# Side-chain edits in a minibinder against Leptospira LPTSP4_07700

One methionine of the Leptospira nucleoid-associated protein LPTSP4_07700 meets both interface helices of the starting 84-residue minibinder, within a site rich in methionines and bordered by charged residues. The structures and binding outcomes described here are computed, and none is measured.

Target sequence: MFGGAGGNKFEMLKQMKKMRSQVKTMEKELANLNFVGISKNKLLSITLDGKFQMKSIQIEDELLEKKDKIVLEKSIQEAYAKALSEAQAGAAKQMQAMGGFPGLGM

Starting binder: DEESSESAQRALIALIRLFFRSFRRKFLKLIKGDGGGELTEENRKLFRKEANYLFNFFRKFVGPEQHDEFEELKREQLEEFERQ

Computed backbone of the complex, before any changes:
């Protein structure tokens, strides 16, 4: 390896730029993941991506026909909690599977 | 389920810790070099800036039950760097 202190400084800045590019790539990969949570009564589901953004809500007609605000609100809370739990586990596994950031020796 | 999510969160914290250890070591090797380059205040500011960018990114994926552990990890990594 040839270079003085100035050469090592340029290499560090190059590695920093590569790291930020890898973070952006990881964000894109996480956004392509989908994690579904279903309420205990199975009448409502919520889908989150790997960045925890909501993609959809699916509500069965049976739930709406109950006309029960408390059951509806509980179903939303249950489905979201489950979807978030799955998304957190899945995002962590995706980061592990990608092997971290190769430009930084991970 | 909750046990699987908690286990994944603990694994995520461990991964983040290993990542910052490697990042710090690589940074120091490149800046100090083989001939004993010195850490300037400019280089210390650069490290803090990039480390905080990464902490902010990882913080988004850490669940509320692990936030205190994550903040402790952040403090440990920054303190270890400042001792260099």
């Amino acid at each position: 390896m040839f270079g003085g202190a100035g050469g090592n400084k340029f290499e560090m800045l190059k590695q920093m730029k590569k790291m930020r590019s890898q973070v952006k790539t990881m964000e894109k990969e996480l956004a392509n993941l989908n994690f579904v949570g279903i309420s205990k009564n199975k009448l409502l589901s919520i889908t989150l991506d790997g960045k925890f953004q909501m993609k959809s809500i699916q509500i069965e007609d049976e739930l709406l026909e109950k006309k029960d605000k408390i059951v509806l609100e509980k179903s939303i809370q249950e489905a979201y909690a489950k979807a978030l739990s799955e998304a957190q586990a899945g995002a962590a596994k995706q980061m592990q599977a990608m092997g971290g950031f190769p430009g930084l020796g991970m | 389920d909750e046990e699987s999510s908690e286990s994944a969160q603990r694994a995520l914290i461990a991964l983040i810790r290993l990542f910052f250890r490697s990042f710090r070591r690589k940074f120091l090797k490149l800046i100090k070099g083989d001939g004993g380059g010195e850490l300037t205040e400019e280089n210390r500011k650069l490290f803090r800036k990039e480390a905080n960018y990464l902490f902010n990114f990882f913080r988004k994926f850490v669940g509320p039950e692990q936030h205190d552990e994550f903040e402790e990890l952040k403090r440990e990594q920054l303190e270890e760097f400042e001792r260099q």

That methionine, target Met95, contacts binder Leu12 and Leu15 in helix 1 and Phe57 and Phe61 in helix 2. All edits are in the binder, and each variant is compared with its parent, the best design so far.

## p.Asn43Asp + p.Phe61Tyr

The variant p.Asn43Asp + p.Phe61Tyr outperforms the starting design in silico and becomes the parent. In helix 2, Asp43 turns a marginal contact with target Lys9 into a salt bridge. Tyr61 retains phenylalanine's contacts with target Leu30 and Met95 and adds Phe52. Charge pairing, broader aromatic packing or both may contribute.

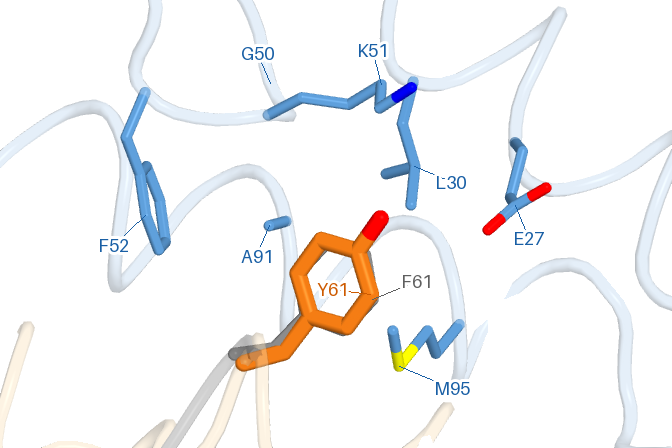
The p.Phe61Tyr edit, with the old side chain gray, the new one orange and target residues, including Leu30, Phe52 and Met95, blue. Dashes in these pictures mark polar contacts in a single prediction; some don't hold up in repeat predictions, and the text doesn't count them.

## p.Glu50Ala + p.Phe57His

Computed binding goes down with p.Glu50Ala + p.Phe57His. Ala50, in helix 2, loses the salt bridge to target Arg20. His57 gains a hydrogen bond to target Glu27 but no longer reaches Met95, suggesting that a smaller, polar ring suits this largely nonpolar patch poorly.

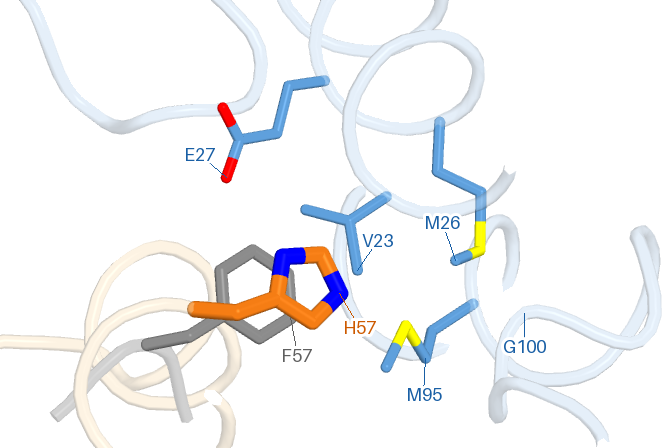
The p.Phe57His edit beside target Val23, Met26, Glu27 and Met95.

## p.Ser5Val + p.Ala11Gly

The pair p.Ser5Val + p.Ala11Gly is predicted to boost binding and is carried forward. Early in helix 1, Val5 rests against target Ser85 and Ala89, which serine only grazes. Gly11, like alanine, hardly meets target Gln96. Valine's added nonpolar surface is a plausible cause, though it is not tested alone.

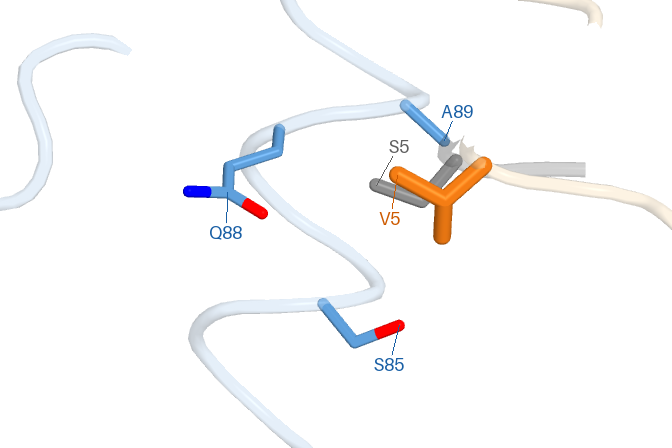
The p.Ser5Val edit beside target Ser85, Gln88 and Ala89.

## p.Phe19Leu + p.Leu30Ile

Together, p.Phe19Leu + p.Leu30Ile are expected to enhance affinity, and both helix 1 edits are kept. Leu19 retains target Phe101 and Met106 while exchanging Leu104 for Gly100. Ile30 preserves the packing against target Glu11 and Met12 and the backbone hydrogen bond to Asn8. Binder Ile31 gains a similar bond, perhaps securing this helix end.

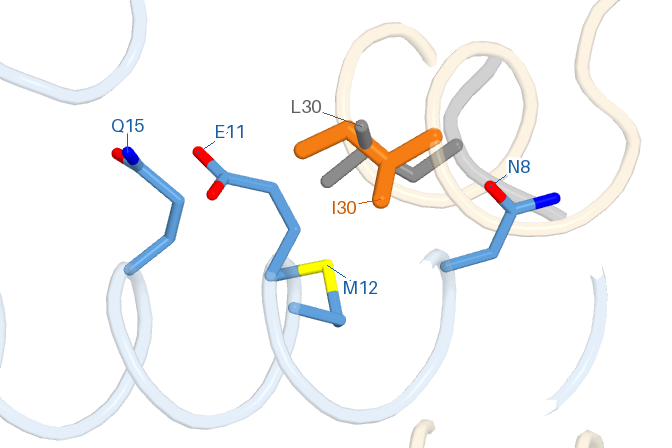
The p.Leu30Ile edit near target Asn8, Glu11 and Met12.

## p.Ala8Met + p.Gly11Gln

The variant p.Ala8Met + p.Gly11Gln underperforms in silico. Met8 still lies against target Ala89 and Lys93 but loses alanine's backbone hydrogen bond to Gln96, which binder Gln11 now contacts. The added bulk may keep helix 1 from seating closely.

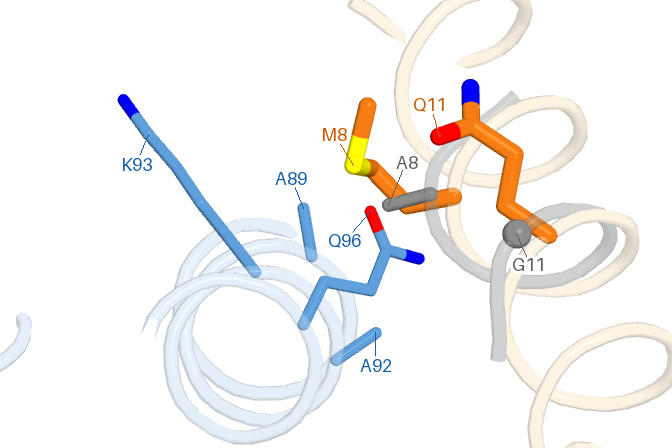
The p.Ala8Met + p.Gly11Gln edits facing target Ala89, Lys93 and Gln96.

## p.Ala8Glu + p.Glu50Ala

The combination p.Ala8Glu + p.Glu50Ala is predicted to be neutral, so the parent stands. Glu8 keeps alanine's contacts and adds a hydrogen bond to target Gln96. Ala50 gives up target Met19 and Arg20, retaining Met16. The effects may cancel, or both may be small.

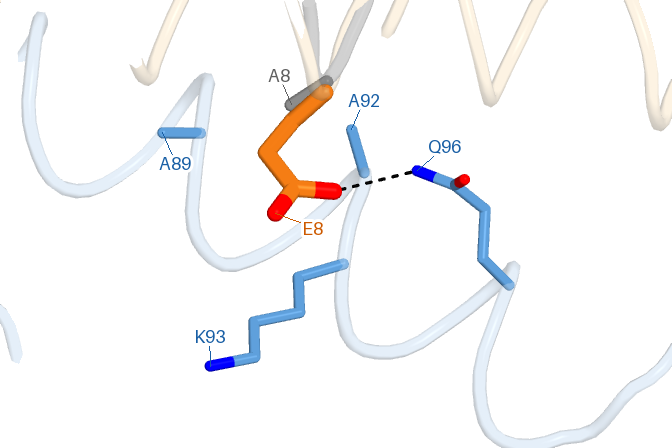
The p.Ala8Glu edit facing target Ala89, Lys93 and Gln96.

## p.Leu18Lys + p.Glu50Ala

Computed binding is essentially unchanged by p.Leu18Lys + p.Glu50Ala, and neither edit is kept. Lys18, in helix 1, loses leucine's faint contact with target Met106. Ala50 again removes the salt bridge to target Arg20, which therefore appears dispensable.

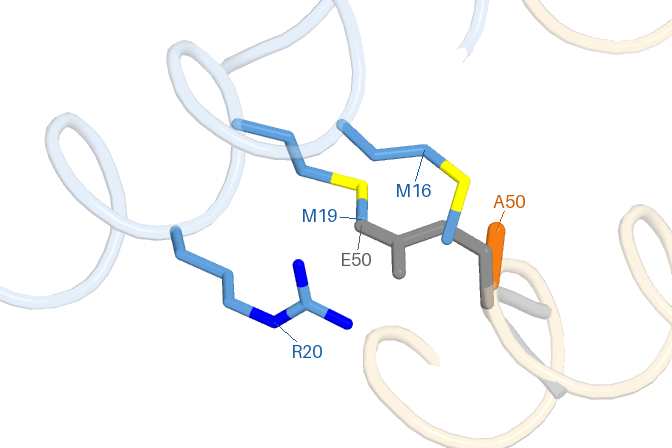
The p.Glu50Ala edit near target Met16, Met19 and Arg20.

## p.Leu12Phe + p.Phe57Tyr

The pair p.Leu12Phe + p.Phe57Tyr is predicted to diminish binding sharply. Phe12 keeps leucine's partners, target Ala92 and Met95, but Tyr57 loses target Met26 and Met95. Binder Leu15 also parts from Met95. Either enlarged side chain could disturb the packing around this methionine.

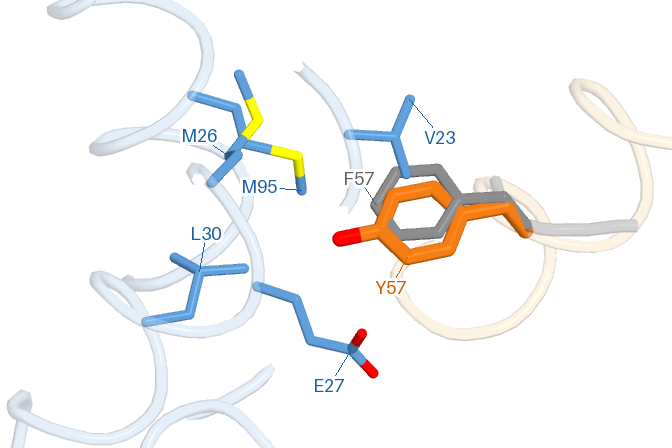
The p.Phe57Tyr edit among target Val23, Met26, Glu27 and Met95.

## p.Leu19Arg + p.Glu50Ile

In silico, p.Leu19Arg + p.Glu50Ile roughly matches the parent, which stays. Arg19 keeps target Met106 but loses Gly100 and Phe101. Ile50 trades the salt bridge with target Arg20 for nonpolar contact with Leu104, possibly offsetting those losses.

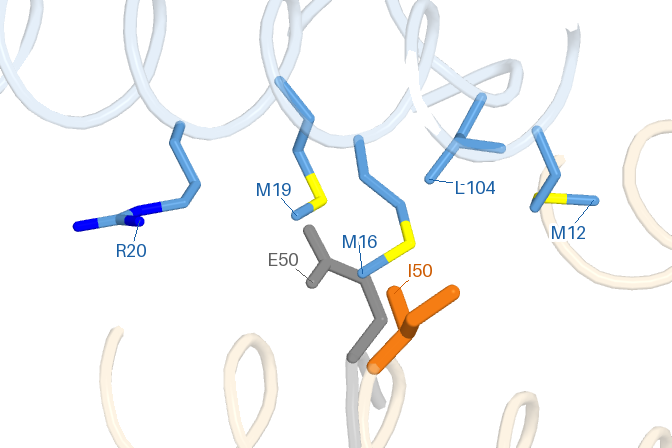
The p.Glu50Ile edit near target Met16, Met19, Arg20 and Leu104.

## p.Glu50Asp + p.Leu54Met

The variant p.Glu50Asp + p.Leu54Met is expected to reduce affinity greatly. The shorter Asp50 still forms the salt bridge with target Arg20. Met54 keeps target Met19 but shifts from Phe101 to Leu104, and binder Leu19 also loses Phe101. Because position 50 tolerates other replacements, the flexible methionine is the likelier cause.

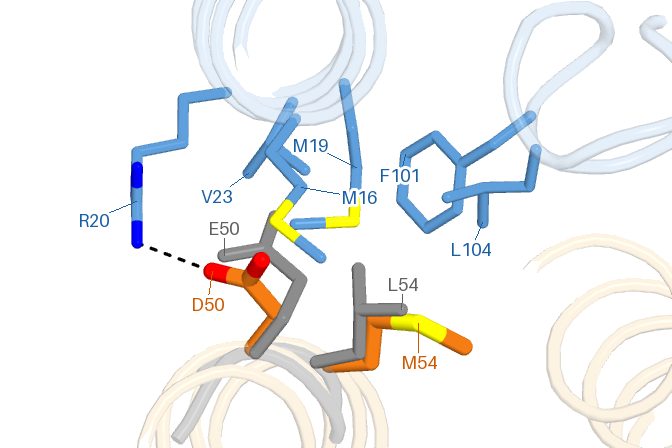
The p.Glu50Asp + p.Leu54Met edits with target Met19, Arg20, Phe101 and Leu104.

## p.Phe27Glu + p.Tyr61Phe

The combination p.Phe27Glu + p.Tyr61Phe is predicted to be strongly deleterious. In the parent, Phe27 of helix 1 covers target Met12, and Tyr61 meets target Leu30, Phe52 and Met95. The variant cannot be placed reliably, so its contacts are unknown. Since the starting design accommodates Phe61, suspicion falls on placing a charge beside nonpolar Met12.

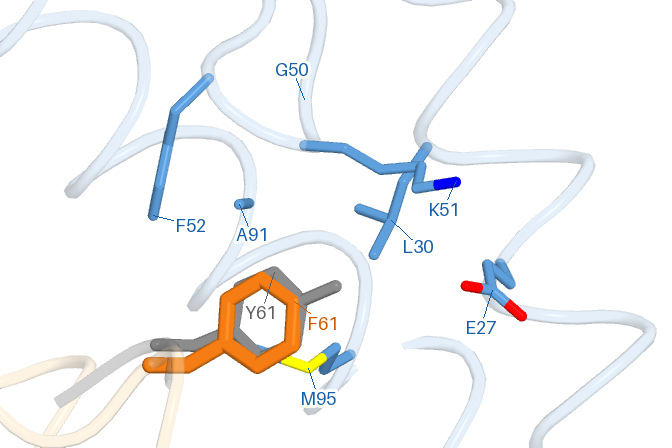
The p.Tyr61Phe edit with target Leu30, Phe52 and Met95.

## p.Gly33Asp + p.Glu42Met

With p.Gly33Asp + p.Glu42Met, computed binding goes down. Loop residue Asp33, like glycine, only brushes target Asn8, while Met42 in helix 2 forfeits the salt bridge to target Lys9. Binder Ile31 also loses its hold on target Asn8 and Met12. Lost charge pairing or an altered loop could be responsible.

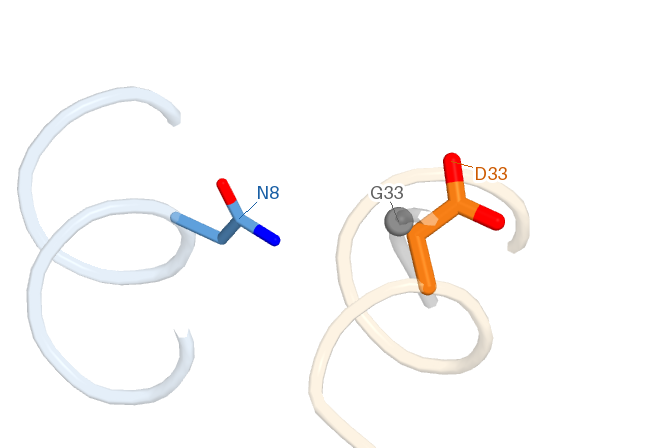
The p.Gly33Asp edit next to target Asn8.

## p.Ile31Gln + p.Phe57Tyr

The variant p.Ile31Gln + p.Phe57Tyr underperforms the parent in silico. Gln31 stays against target Met12 but loses the backbone hydrogen bond to Asn8. Tyr57 keeps target Met95 this time but again loses Met26, hinting that its hydroxyl fits poorly.

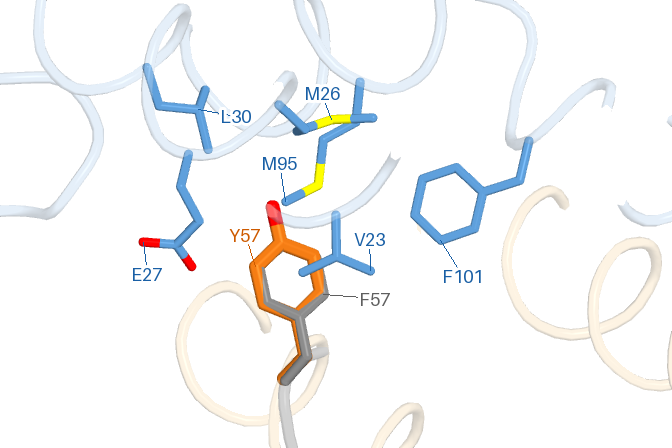
The p.Phe57Tyr edit beside target Val23, Met26, Glu27 and Met95.

## p.Gln9Asn + p.Leu15Gly

Reduced affinity is expected for p.Gln9Asn + p.Leu15Gly. Asn9 loses glutamine's light contact with target Gln88 and Ala92, and Gly15 abandons the packing against target Met95 and Gln96. Glycine probably leaves a gap and may also destabilize helix 1.

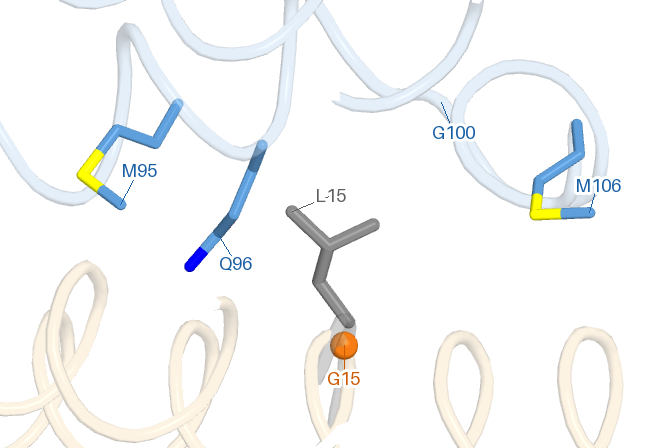
The p.Leu15Gly edit facing target Met95 and Gln96.

## p.Leu19Lys + p.Glu50Ala

A neutral effect is predicted for p.Leu19Lys + p.Glu50Ala, leaving the parent in place. Lys19 keeps target Phe101, perhaps through its aliphatic stem, but loses Gly100 and Met106. Ala50 retains only target Met16. Both positions appear tolerant.

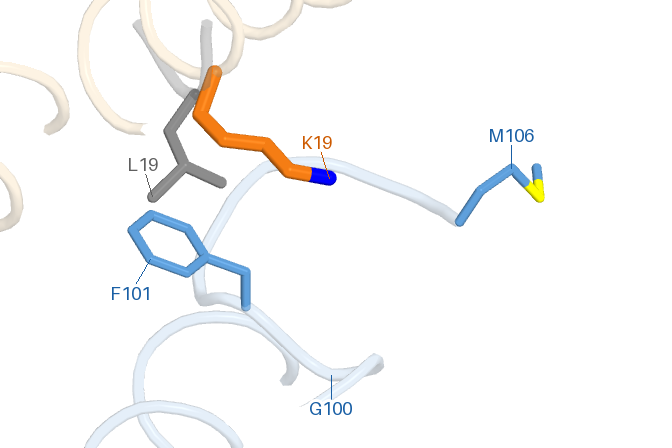
The p.Leu19Lys edit near target Gly100, Phe101 and Met106.

## p.Lys32Arg + p.Lys60Arg

Computed binding holds about steady with p.Lys32Arg + p.Lys60Arg, which is not adopted. Arg32 remains at the fringe of target Asn8, and Arg60 preserves the salt bridge from helix 2 to target Glu27. Either positive side chain seems to serve.

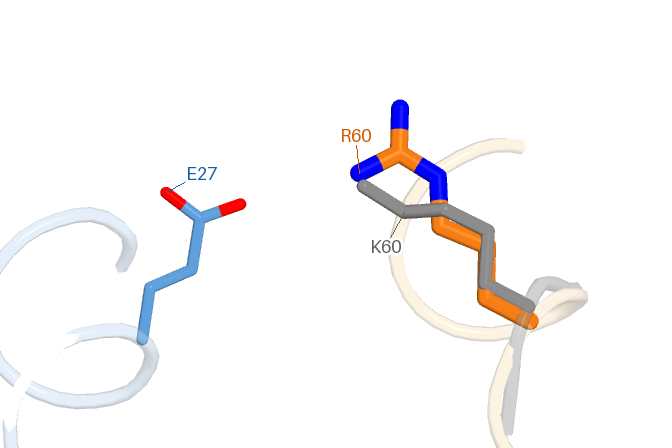
The p.Lys60Arg edit opposite target Glu27.

## p.Val5Ala + p.Phe23Leu

The pair p.Val5Ala + p.Phe23Leu is predicted to diminish binding. Ala5 loses valine's contact with target Ser85, while Leu23 keeps target Leu104 but falls short of Met19. Both edits shrink helix 1 side chains, probably burying less nonpolar surface.

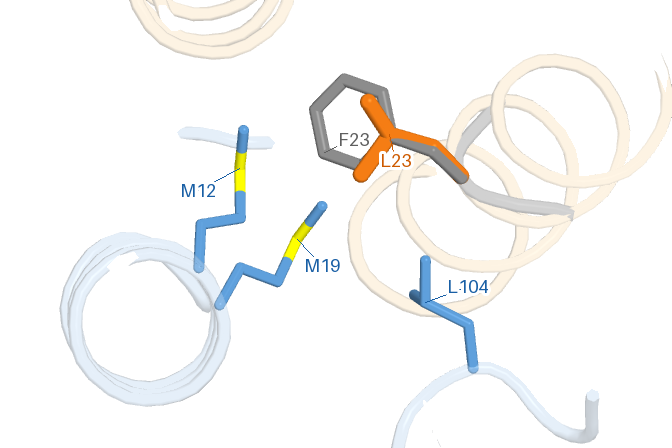
The p.Phe23Leu edit among target Met12, Met19 and Leu104.

## p.Ser7Arg + p.Lys26Leu

The variant p.Ser7Arg + p.Lys26Leu is predicted to be beneficial and is kept. Position 7 has no lasting target contact before or after. Further along helix 1, Leu26 gives up lysine's hydrogen bond to the backbone of target Gly103, keeps Leu104 and gains Gln15. This packing may explain the gain, although an indirect effect of Arg7 remains possible.

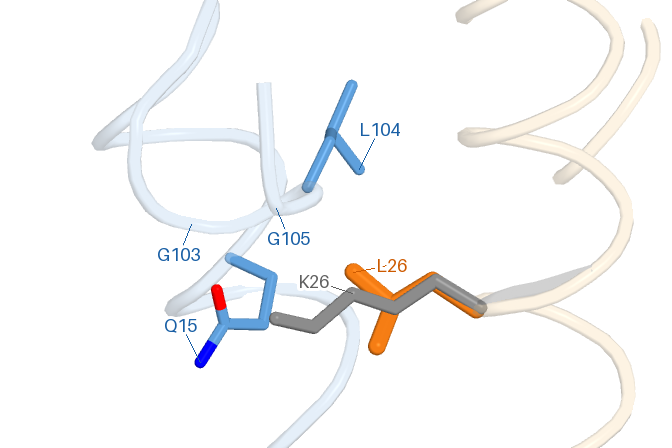
The p.Lys26Leu edit beside target Gln15, Gly103 and Leu104.

## The final design and the target's preferences

This last variant is the best overall and far outperforms the starting design in silico, with a confidently predicted interface. It carries p.Ser5Val + p.Ser7Arg + p.Ala11Gly + p.Phe19Leu + p.Lys26Leu + p.Leu30Ile + p.Asn43Asp + p.Phe61Tyr.

Final binder: DEESVERAQRGLIALIRLLFRSFRRLFLKIIKGDGGGELTEEDRKLFRKEANYLFNFFRKYVGPEQHDEFEELKREQLEEFERQ

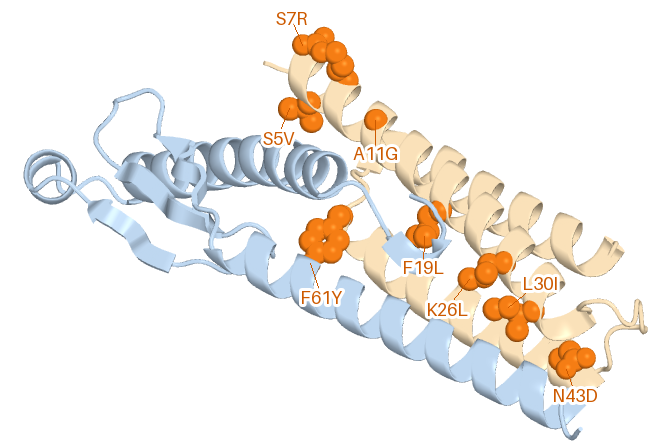
The final complex, with the target pale blue, the binder pale orange and side chains that differ from the start as orange spheres.

Because every variant pairs two edits, preferences at single positions are inferences. The predictions favor closely fitted, largely nonpolar side chains around target Met95, supplied by binder Leu12, Leu15, Phe57 and Tyr61. They also favor covering target Met12, Met16 and Met19 with aromatic Phe23 and Phe27 and aliphatic Ile30, Ile31 and Leu54 from the binder, whose Val5 and Leu26 extend the packing. At the edges, they are consistent with acidic residues near target Lys9 and either lysine or arginine opposite target Glu27. Binder positions 19 and 50 accept varied chemistry.

The predictions disfavor variants with histidine or tyrosine at binder position 57, a negative charge at 27, phenylalanine at 12, methionine at 54, smaller side chains at 15 or 23, or added bulk at both 8 and 11. Overall, they favor preserving the fit against the target's methionines over adding polar bonds at its expense.